Designing an antibody Fv against a bacterial putative zinc ribbon domain-containing protein

The binder covers a surface made of several helices, a loop near the target's N-terminus and the last residues of its chain. This surface mixes hydrophobic side chains with charged groups and exposed backbone. The target is a bacterial putative zinc ribbon domain-containing protein.

Target sequence: MHNNTCLACGMPLNDKSDFGMKNEQGSFCKHCITPDQKVKSCEEIFNGGVQFFMTAIPGTEKNFAERIVRKNMNNLPYWKKNKSLCLKGAIATDKEFQEILSKLG

Starting design: VH: EVQLVQSGAEVKKPGESLKISCKGSGYIDPLIRIGWVRQMPGKGLEWMGIIAIGLDYKRYSPSFQGQVTISADKSITTAYLQWSSLKASDTAMYYCARSTGPTREEGLHWGQGTLVTVSS VL: DIVMTQTPLSSPVTLGQPASISCRSSQSYGYFFVKARRYWLQQRPGQPPRLLIYEASYQGSGVPDRFSGSGAGTDFTLKISRVEAEDVGVYYCMQYFVQRFTFGGGTKVEIK

Folding the sequences together gives this model.
């Protein structure tokens, strides 16, 4: 597939089991979709992302994880179109974001 | 093609220190990552830890945290695995393995192994 | 903690017959632009591990066509369509995720 990523969280969609939903806007991973095939709330996806980073990179402080997730979600197509108060707040710098990307790779 | 060359076999006594090496050659990715893997005689593969040489970032498996030290020399693209005090139970084959990062198709190359024998 | 469970532990096979090895991970790995990478490794007697399959289904360089990988989510399978004498060894599933390796317990393939 082309550079297919989840519109709501950015997860790569490399095989069929990654997909939760596809619509006119694009594709969503299964982690961002409710059982009745709707995009989860901003709060659900945000809190899931914060927990994910803190678990995936032990020692990551909650405030830092929150700033990383806000930066990521604010730059994703779904949240640019569907702006939400849950994404208001401090965001990570470009340098901080690149540092976290290097630790994930 | 990337090659990983490990230091030679070691025969040691309990209580001695040891530092073994894994040197990358060929194309050198500034984000090169070297993982260390233990294989005890007749057993499977166990991840020990990993170091991102260019970032001075490292991670240990919980089973090996505090048991070994992983380090690197960026100038010669070499990773190291060290024991301050060897035990007989450290007798094993030790491999290094290279990850090429998230976007490369063939991201896993193995060193030839370093046999460490610890006996009185 | 991520656990990879590999079955069978031993696979004695008649020359020319197929072999199939399964791997199950305890979790599906992916969220927020990160996804686990999956591998199948071959370790012949007295040799270091060798990459066979990457990204669940792509063959490594120089790997014969008789080796194929499949699967998605938490379940992955390595198949050898016709086992040859040179295929004797131990096979491992492996995951790379966020600078961590996780290995299955290994499957010994031998000629009966």
């Amino acid at each position: 597939m082309h550079n297919n990523t989840c519109l709501a969280c950015g997860m790569p969609l490399n095989d069929k089991s990654d997909f939760g939903m596809k619509n006119e806007q694009g594709s969503f991973c299964k982690h961002c979709i409710t059982p009745d095939q709707k995009v989860k709330s901003c709060e659900e996806i945000f809190n899931g992302g914060v927990q994910f980073f803190m678990t995936a990179i032990p020692g990551t402080e909650k405030n830092f994880a929150e700033r990383i997730v806000r930066k990521n979600m604010n730059n994703l197509p779904y949240w640019k179109k569907n702006k939400s108060l849950c994404l208001k707040g401090a965001i990570a710098t470009d340098k901080e974001f690149q540092e976290i990307l290097s630790k994930l790779g | 093609e990337v090659q990983l060359v490990q230091s030679g076999a070691e025969v040691k006594k309990p209580g001695e220190s040891l530092k073994i090496s894994c040197k990358g050659s060929g194309y050198i990715d500034p984000l090169i990552r070297i993982g260390w893997v233990r294989q005890m005689p007749g057993k499977g593969l166990e991840w020990m830890g990993i170091i991102a040489i260019g970032l001075d970032y490292k991670r240990y498996s919980p089973s090996f945290q505090g048991q070994v030290t992983i380090s690197a020399d960026k100038s010669i693209t070499t990773a190291y695995l060290q024991w301050s005090s060897l035990k007989a139970s450290d007798t094993a084959m030790y491999y290094c393995a290279r990850s090429t990062g998230p976007t490369r198709e063939e991201g896993l190359h193995w060193g030839q192994g370093t046999l460490v024998t610890v006996s009185s | 903690d991520i656990v990879m469970t590999q079955t069978p532990l031993s696979s004695p096979v008649t020359l020319g017959q197929p072999a199939s090895i399964s791997c199950r991970s305890s979790q599906s790995y992916g969220y927020f632009f990160v996804k686990a990478r999956r591998y199948w490794l071959q370790q012949r007697p007295g040799q270091p591990p060798r990459l066979l399959i990457y990204e669940a289904s792509y063959q490594g360089s120089g790997v014969p066509d008789r080796f194929s990988g499949s699967g998605a989510g938490t379940d992955f399978t390595l198949k050898i369509s016709r086992v040859e004498a040179e295929d004797v060894g131990v096979y491992y599933c492996m995951q790379y995720f966020v600078q961590r390796f996780t290995f299955g317990g290994g499957t010994k393939v031998e000629i009966k």

All structures here are modeled, and every effect on binding is predicted rather than measured. Binder residues carry the label VH or VL, and unlabeled residues belong to the target. Numbering is sequential along each chain and follows no antibody scheme.

At the start, CDR-L1 sets VL Y31, VL F32 and VL F33 against a largely hydrophobic patch that includes F52 and F53, while VL K35 pairs with D15 and D18. CDR-L3 and the VH loops meet the target's tail, S102 to G105. Each variant is built on the best design so far, called the current lead, and compared with it.

1. How do VH R33Q and VL Y31I change binding to the target? They are predicted to erode it, so the starting design stays. VH R33 hydrogen-bonds to the S102 backbone, and the VL Y31 ring lies against H31, G48, G49 and F52. The shorter replacements may fail to reach these partners, but the variant's placement is too uncertain to tell.

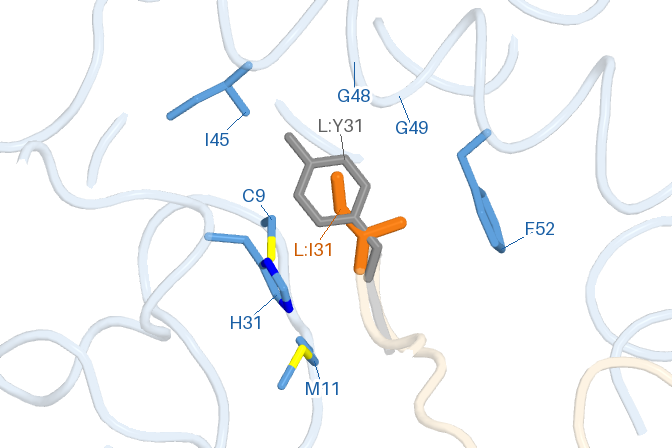
VL Y31I, with the old side chain in gray, the new one in orange, and target residues including H31, G48, G49 and F52 in blue. In every panel, a dashed line is a polar contact in that particular model; the text goes by what most predictions agree on, which may be fewer bonds.

2. Are VL Y31N and VL V98A bad news for binding? Yes, the prediction is unfavorable, and neither is kept. VL V98 touches A56 and L104 in the current lead, so trimming it along with the VL Y31 ring plausibly costs hydrophobic contact. No reliable arrangement of the new complex emerges to confirm this.

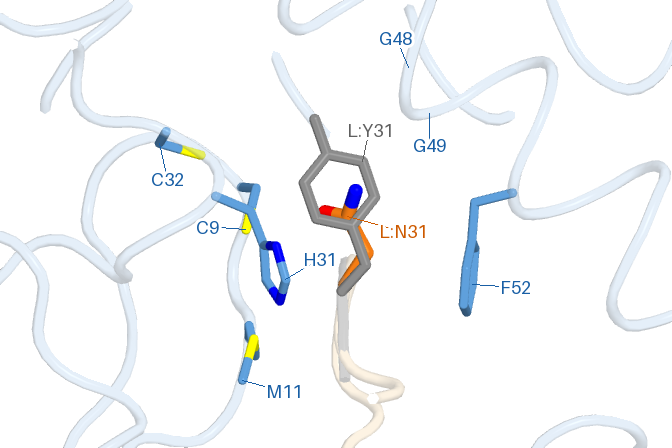
VL Y31N near target H31, G48, G49 and F52.

3. Do VH E106S and VL F33Y make this a weaker binder? Not weaker, just about equivalent in the prediction, so the current lead stands. VH position 106 has no lasting contact either way. The tyrosine keeps the backbone hydrogen bond to G10 and contact with L101, but leaves F53, N72, F97 and L104. The contacts do not explain why this costs so little.

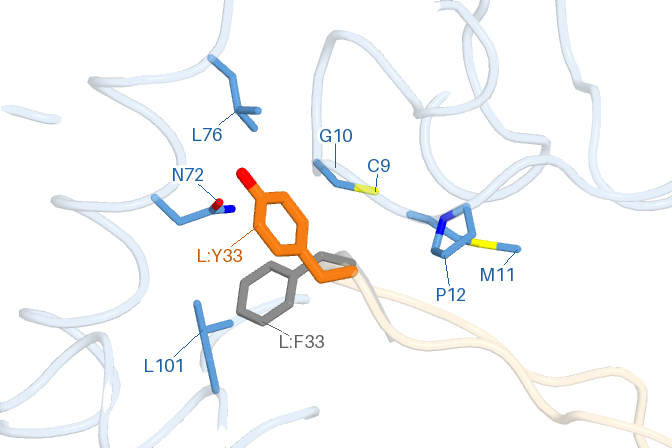
VL F33Y near target G10, N72 and L101.

4. Do VL F32Y and VL F97L hurt binding? Yes, they are predicted to, and both are dropped. VL F32 sits in a mostly nonpolar pocket that includes I45, F53, V69 and M73, while VL F97 rests on F52. Losing the ring beside F52 may matter, alone or with the added hydroxyl, but the variant cannot be placed with confidence.

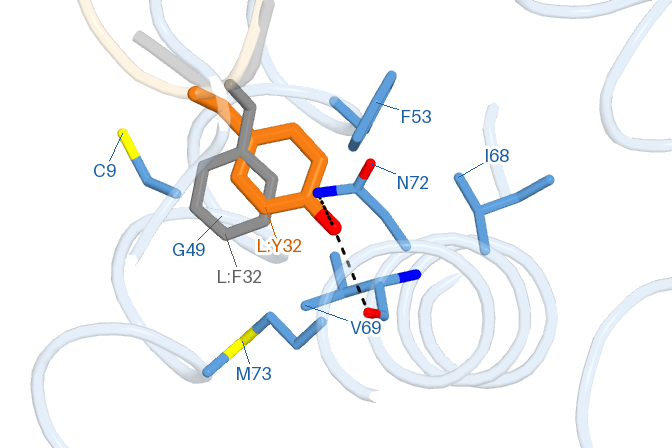
VL F32Y among target C9, F53, V69, N72 and M73.

5. Were the binder to carry VH T103N and VL F97Y, how would it fare? Its predicted binding is on par with the current lead, which stays. Neither residue at VH position 103 holds on to the target. The tyrosine only grazes F52, a loss perhaps offset by a new salt bridge from VL R38 to D15.

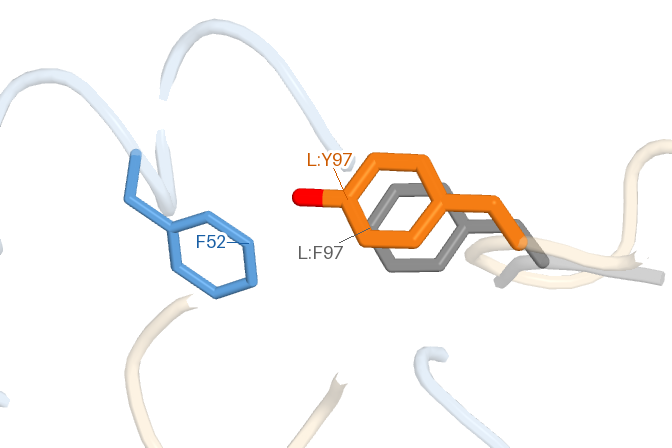
VL F97Y beside target F52.

6. What do VH Y57D and VL K35Q do to binding? They leave predicted binding about as it is and are not adopted. The aspartate touches K103, as the tyrosine does. The glutamine trades salt bridges with D15 and D18 for hydrogen bonds to D18 and the P12 backbone. VL R38 now pairs with D15, which may make up for the missing charge.

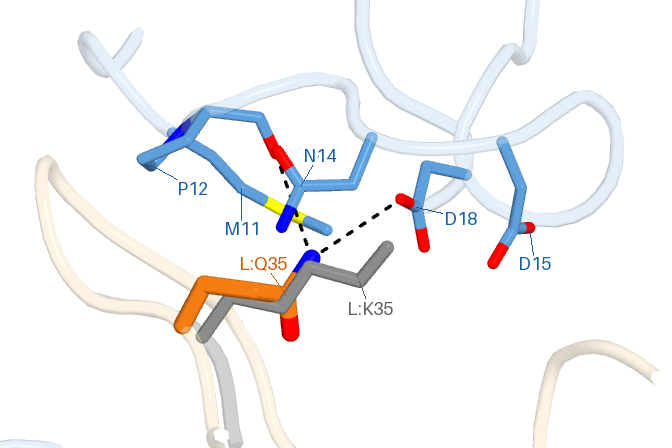
VL K35Q near target P12, D15 and D18.

7. Is the combination of VL F32Q, VL K35A and VL Q99E bad news? Neither good nor bad, by prediction, and the current lead stays. The glutamine keeps contact with G49 and F53 and adds hydrogen bonds to N72 and the M11 backbone. The alanine loses the salt bridges, and the glutamate loses the bonds to the S102 and K103 backbone. The new polar contacts may compensate, suggesting that VL position 32 need not be aromatic.

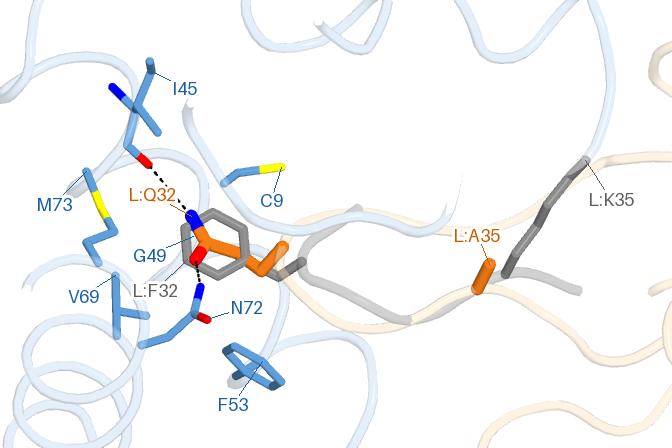
VL F32Q and VL K35A, with target residues including G49, F53 and N72.

8. Would VL Y96L and VL Q99N weaken the binder? No, its computed binding is roughly equivalent, and neither swap is carried forward. Leucine still touches G105 but has no hydroxyl to bond with it. Asparagine keeps the bonds to the S102 and K103 backbone and adds a backbone bond with G105. VL R37 and VL V98 also gain bonds to the tail, so the changes may balance.

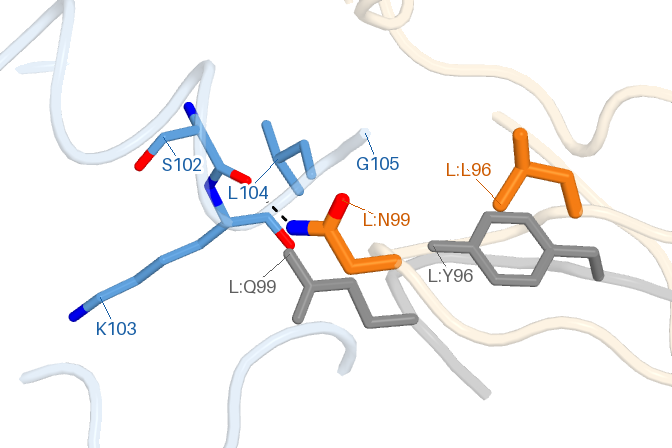
VL Q99N and VL Y96L beside target S102, K103, L104 and G105.

9. Do VH A52L and VL Q99S hurt binding? No, they are predicted to help, and this variant becomes the current lead. In CDR-H2, leucine reaches K103, where alanine makes no stable contact. The serine keeps a hydrogen bond to the K103 backbone, VH L31 meets S102, and VL R37 bonds to G105. Leucine may suit the nonpolar stem of K103 while serine leaves it room, though neither swap is tested alone.

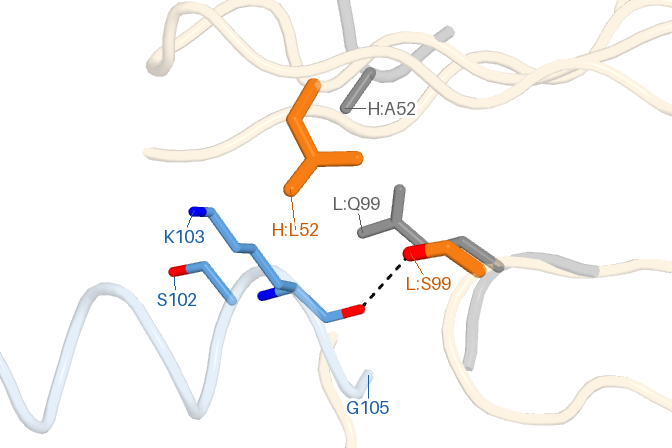
VL Q99S and VH A52L around target S102, K103 and G105.

10. How would a binder with VH L55R, VH P102T and VL V34L compare with the current lead? It is expected to bind less well and is set aside. VH L55 brushes E99, S102 and K103, VH P102 touches G105, and VL V34 lies against F52 and L104. Added bulk or a looser CDR-H3 could disturb this fit, but there is no dependable model of the new contacts.

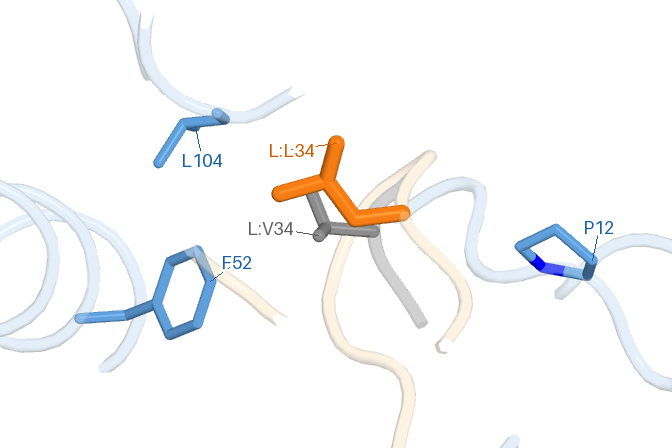
VL V34L near target P12, F52 and L104.

11. How does binding respond to VL F32Y and VL Y96T? It is predicted to stay about the same, so the current lead remains. The tyrosine hydrogen-bonds to the I45 backbone and touches F52 while leaving F53, V69, N72 and M73. The threonine scarcely reaches G105 and makes no bond to it. The hydroxyl at VL position 32 seems tolerable here, which casts some suspicion on VL F97L in variant 4.

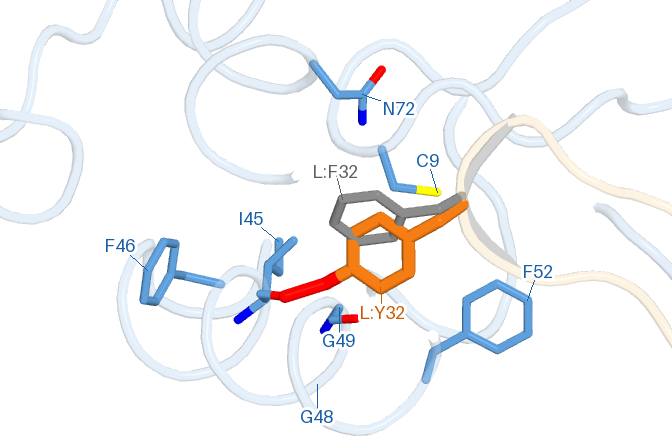
VL F32Y among target C9, I45, G49 and F52.

12. Do VL Y31V, VL V34W and VL V98L spell bad news for binding? Yes, predicted binding falls, and none is kept. The valine retains F52 but loses H31 and G48. The tryptophan leaves F52 and bonds to the L104 and G105 backbone, while the leucine trades L104 for F52. VL F97 also loses F52, so the larger side chains may disrupt packing around that ring.

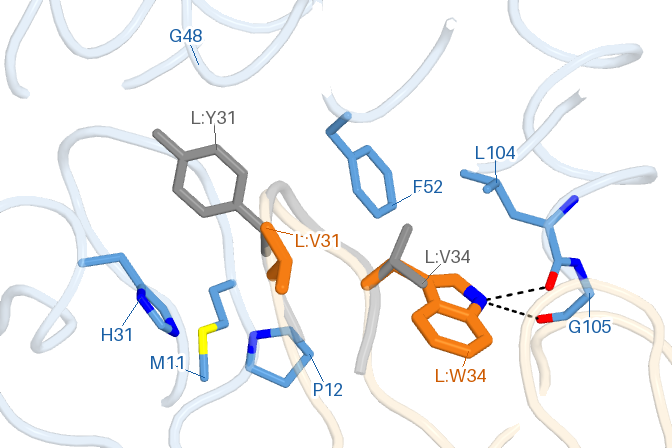
VL V34W and VL Y31V, with target H31, F52, L104 and G105.

13. Is the binder weaker with VH L52G, VH G101R and VL Y31A? Yes, it is predicted to be far weaker, and the current lead holds. The swaps remove the leucine against K103 and the ring against H31, G48 and F52. They also put a long, charged side chain where glycine just skims G105. Lost packing and crowding are both plausible, but the modeled complex is too uncertain to separate them.

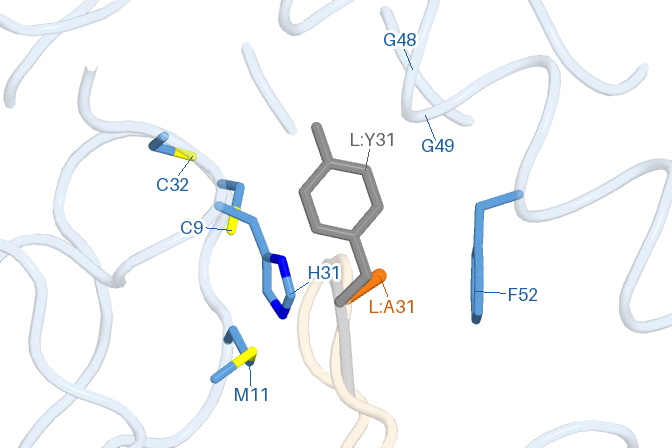
VL Y31A near target H31, G48 and F52.

14. Does pairing VL F32P with VL V98G hurt binding? No, it helps in the prediction, and both swaps enter the current lead. Proline gives up I45, V69 and M73, among others, and rests on G10, F53, N72 and L101. Glycine exchanges packing on A56 and L104 for a backbone hydrogen bond with L104, and VL Y31 gains F53. The smaller residues may let both loops settle into a better fit.

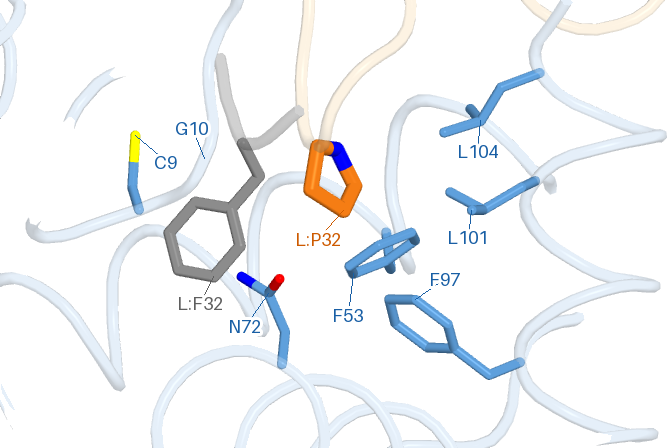
VL F32P among target G10, F53, N72 and L101.

15. Were VH P102V and VL Y31N added, how would the binder fare? Far worse than the current lead, by prediction, so both are dropped. VL Y31 by now touches C9, G49, F52 and F53, whereas asparagine keeps only F52. The valine loses proline's light contact with G105, and VH R33 loses its bond to that residue. Weakening at either the patch or the tail could be responsible.

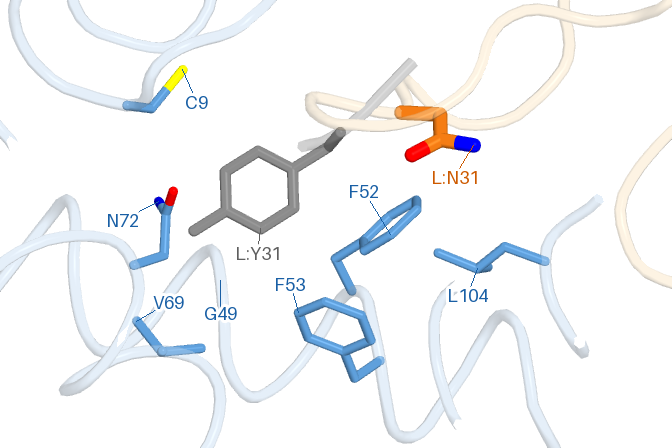
VL Y31N near target C9, G49, F52 and F53.

16. What effect do VH R33H, VL Y31N and VL F33Y have on binding? They boost predicted binding, and the variant becomes the current lead. Histidine rests on S102 in place of arginine's bonds to the tail backbone, and asparagine again touches only F52. VL position 33 moves from T5, G10 and L76 to F52, F53, N72, F97, L101 and L104. Its ring may cover the patch that VL Y31 vacates. VL F33Y brings no gain in variant 3, so any benefit appears to depend on the accompanying changes.

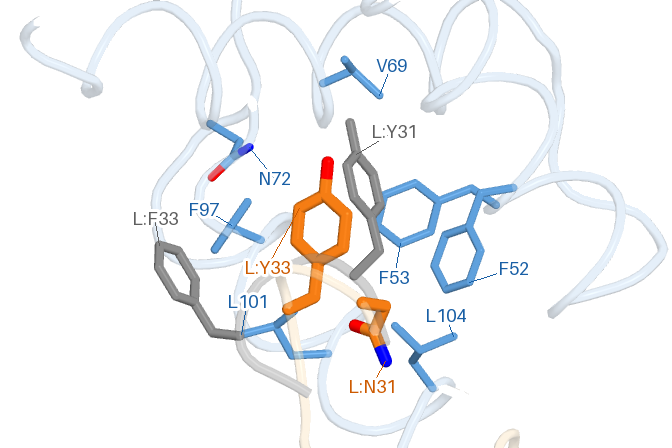
VL F33Y and VL Y31N, with target F52, F53, N72, F97, L101 and L104.

17. Are VH P102V and VL F97L bad news for the binder? Yes, predicted binding is far worse, and neither is kept. The valine, like proline, only grazes the tail. The leucine loses F52 and barely reaches L104, both of which the phenylalanine lies against. The lost ring is a plausible cause, but VH P102V also appears in the steep decline of variant 15.

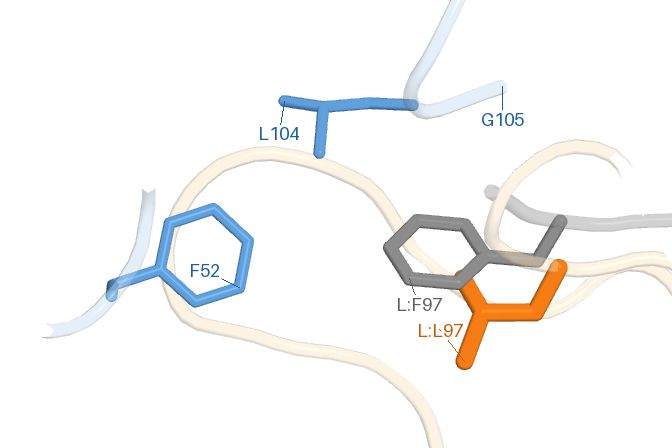
VL F97L near target F52, L104 and G105.

The best design overall is variant 16, which carries VH R33H, VH A52L, VL Y31N, VL F32P, VL F33Y, VL V98G and VL Q99S. It is predicted to bind far better than the starting design, with moderate confidence in its modeled interface.

Final design: VH: EVQLVQSGAEVKKPGESLKISCKGSGYIDPLIHIGWVRQMPGKGLEWMGIILIGLDYKRYSPSFQGQVTISADKSITTAYLQWSSLKASDTAMYYCARSTGPTREEGLHWGQGTLVTVSS VL: DIVMTQTPLSSPVTLGQPASISCRSSQSYGNPYVKARRYWLQQRPGQPPRLLIYEASYQGSGVPDRFSGSGAGTDFTLKISRVEAEDVGVYYCMQYFGSRFTFGGGTKVEIK

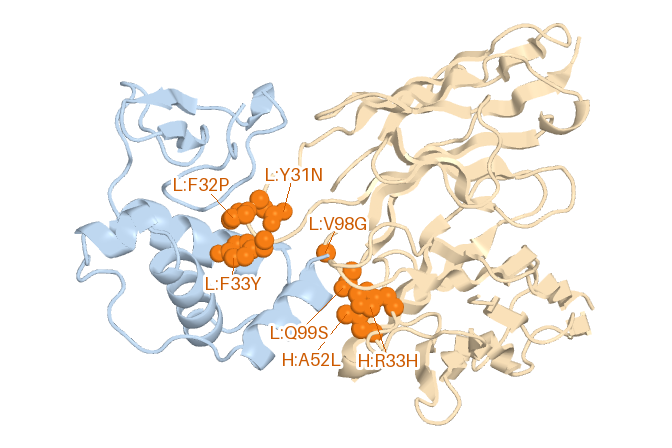
The whole final complex, with the target in pale blue, the binder in pale orange, and side chains that differ from the start as orange spheres.

The predictions favor aromatic cover for the target's hydrophobic patch around F52, F53, L101 and L104. VL Y33 and VL F97 supply it, with compact VL P32 and VL V34 alongside. At the tail, they favor small residues, VL G98 and VL S99, that bond to the target's backbone, together with a nonpolar VH L52 against K103. The salt bridges from VL K35 appear dispensable.

The predictions argue against leucine at VL position 97, enlarging VL V34 or replacing VH P102. They also disfavor removing the VL Y31 ring, except in the combination where VL Y33 takes over the patch. Every variant combines swaps, so these preferences are best applied as combinations.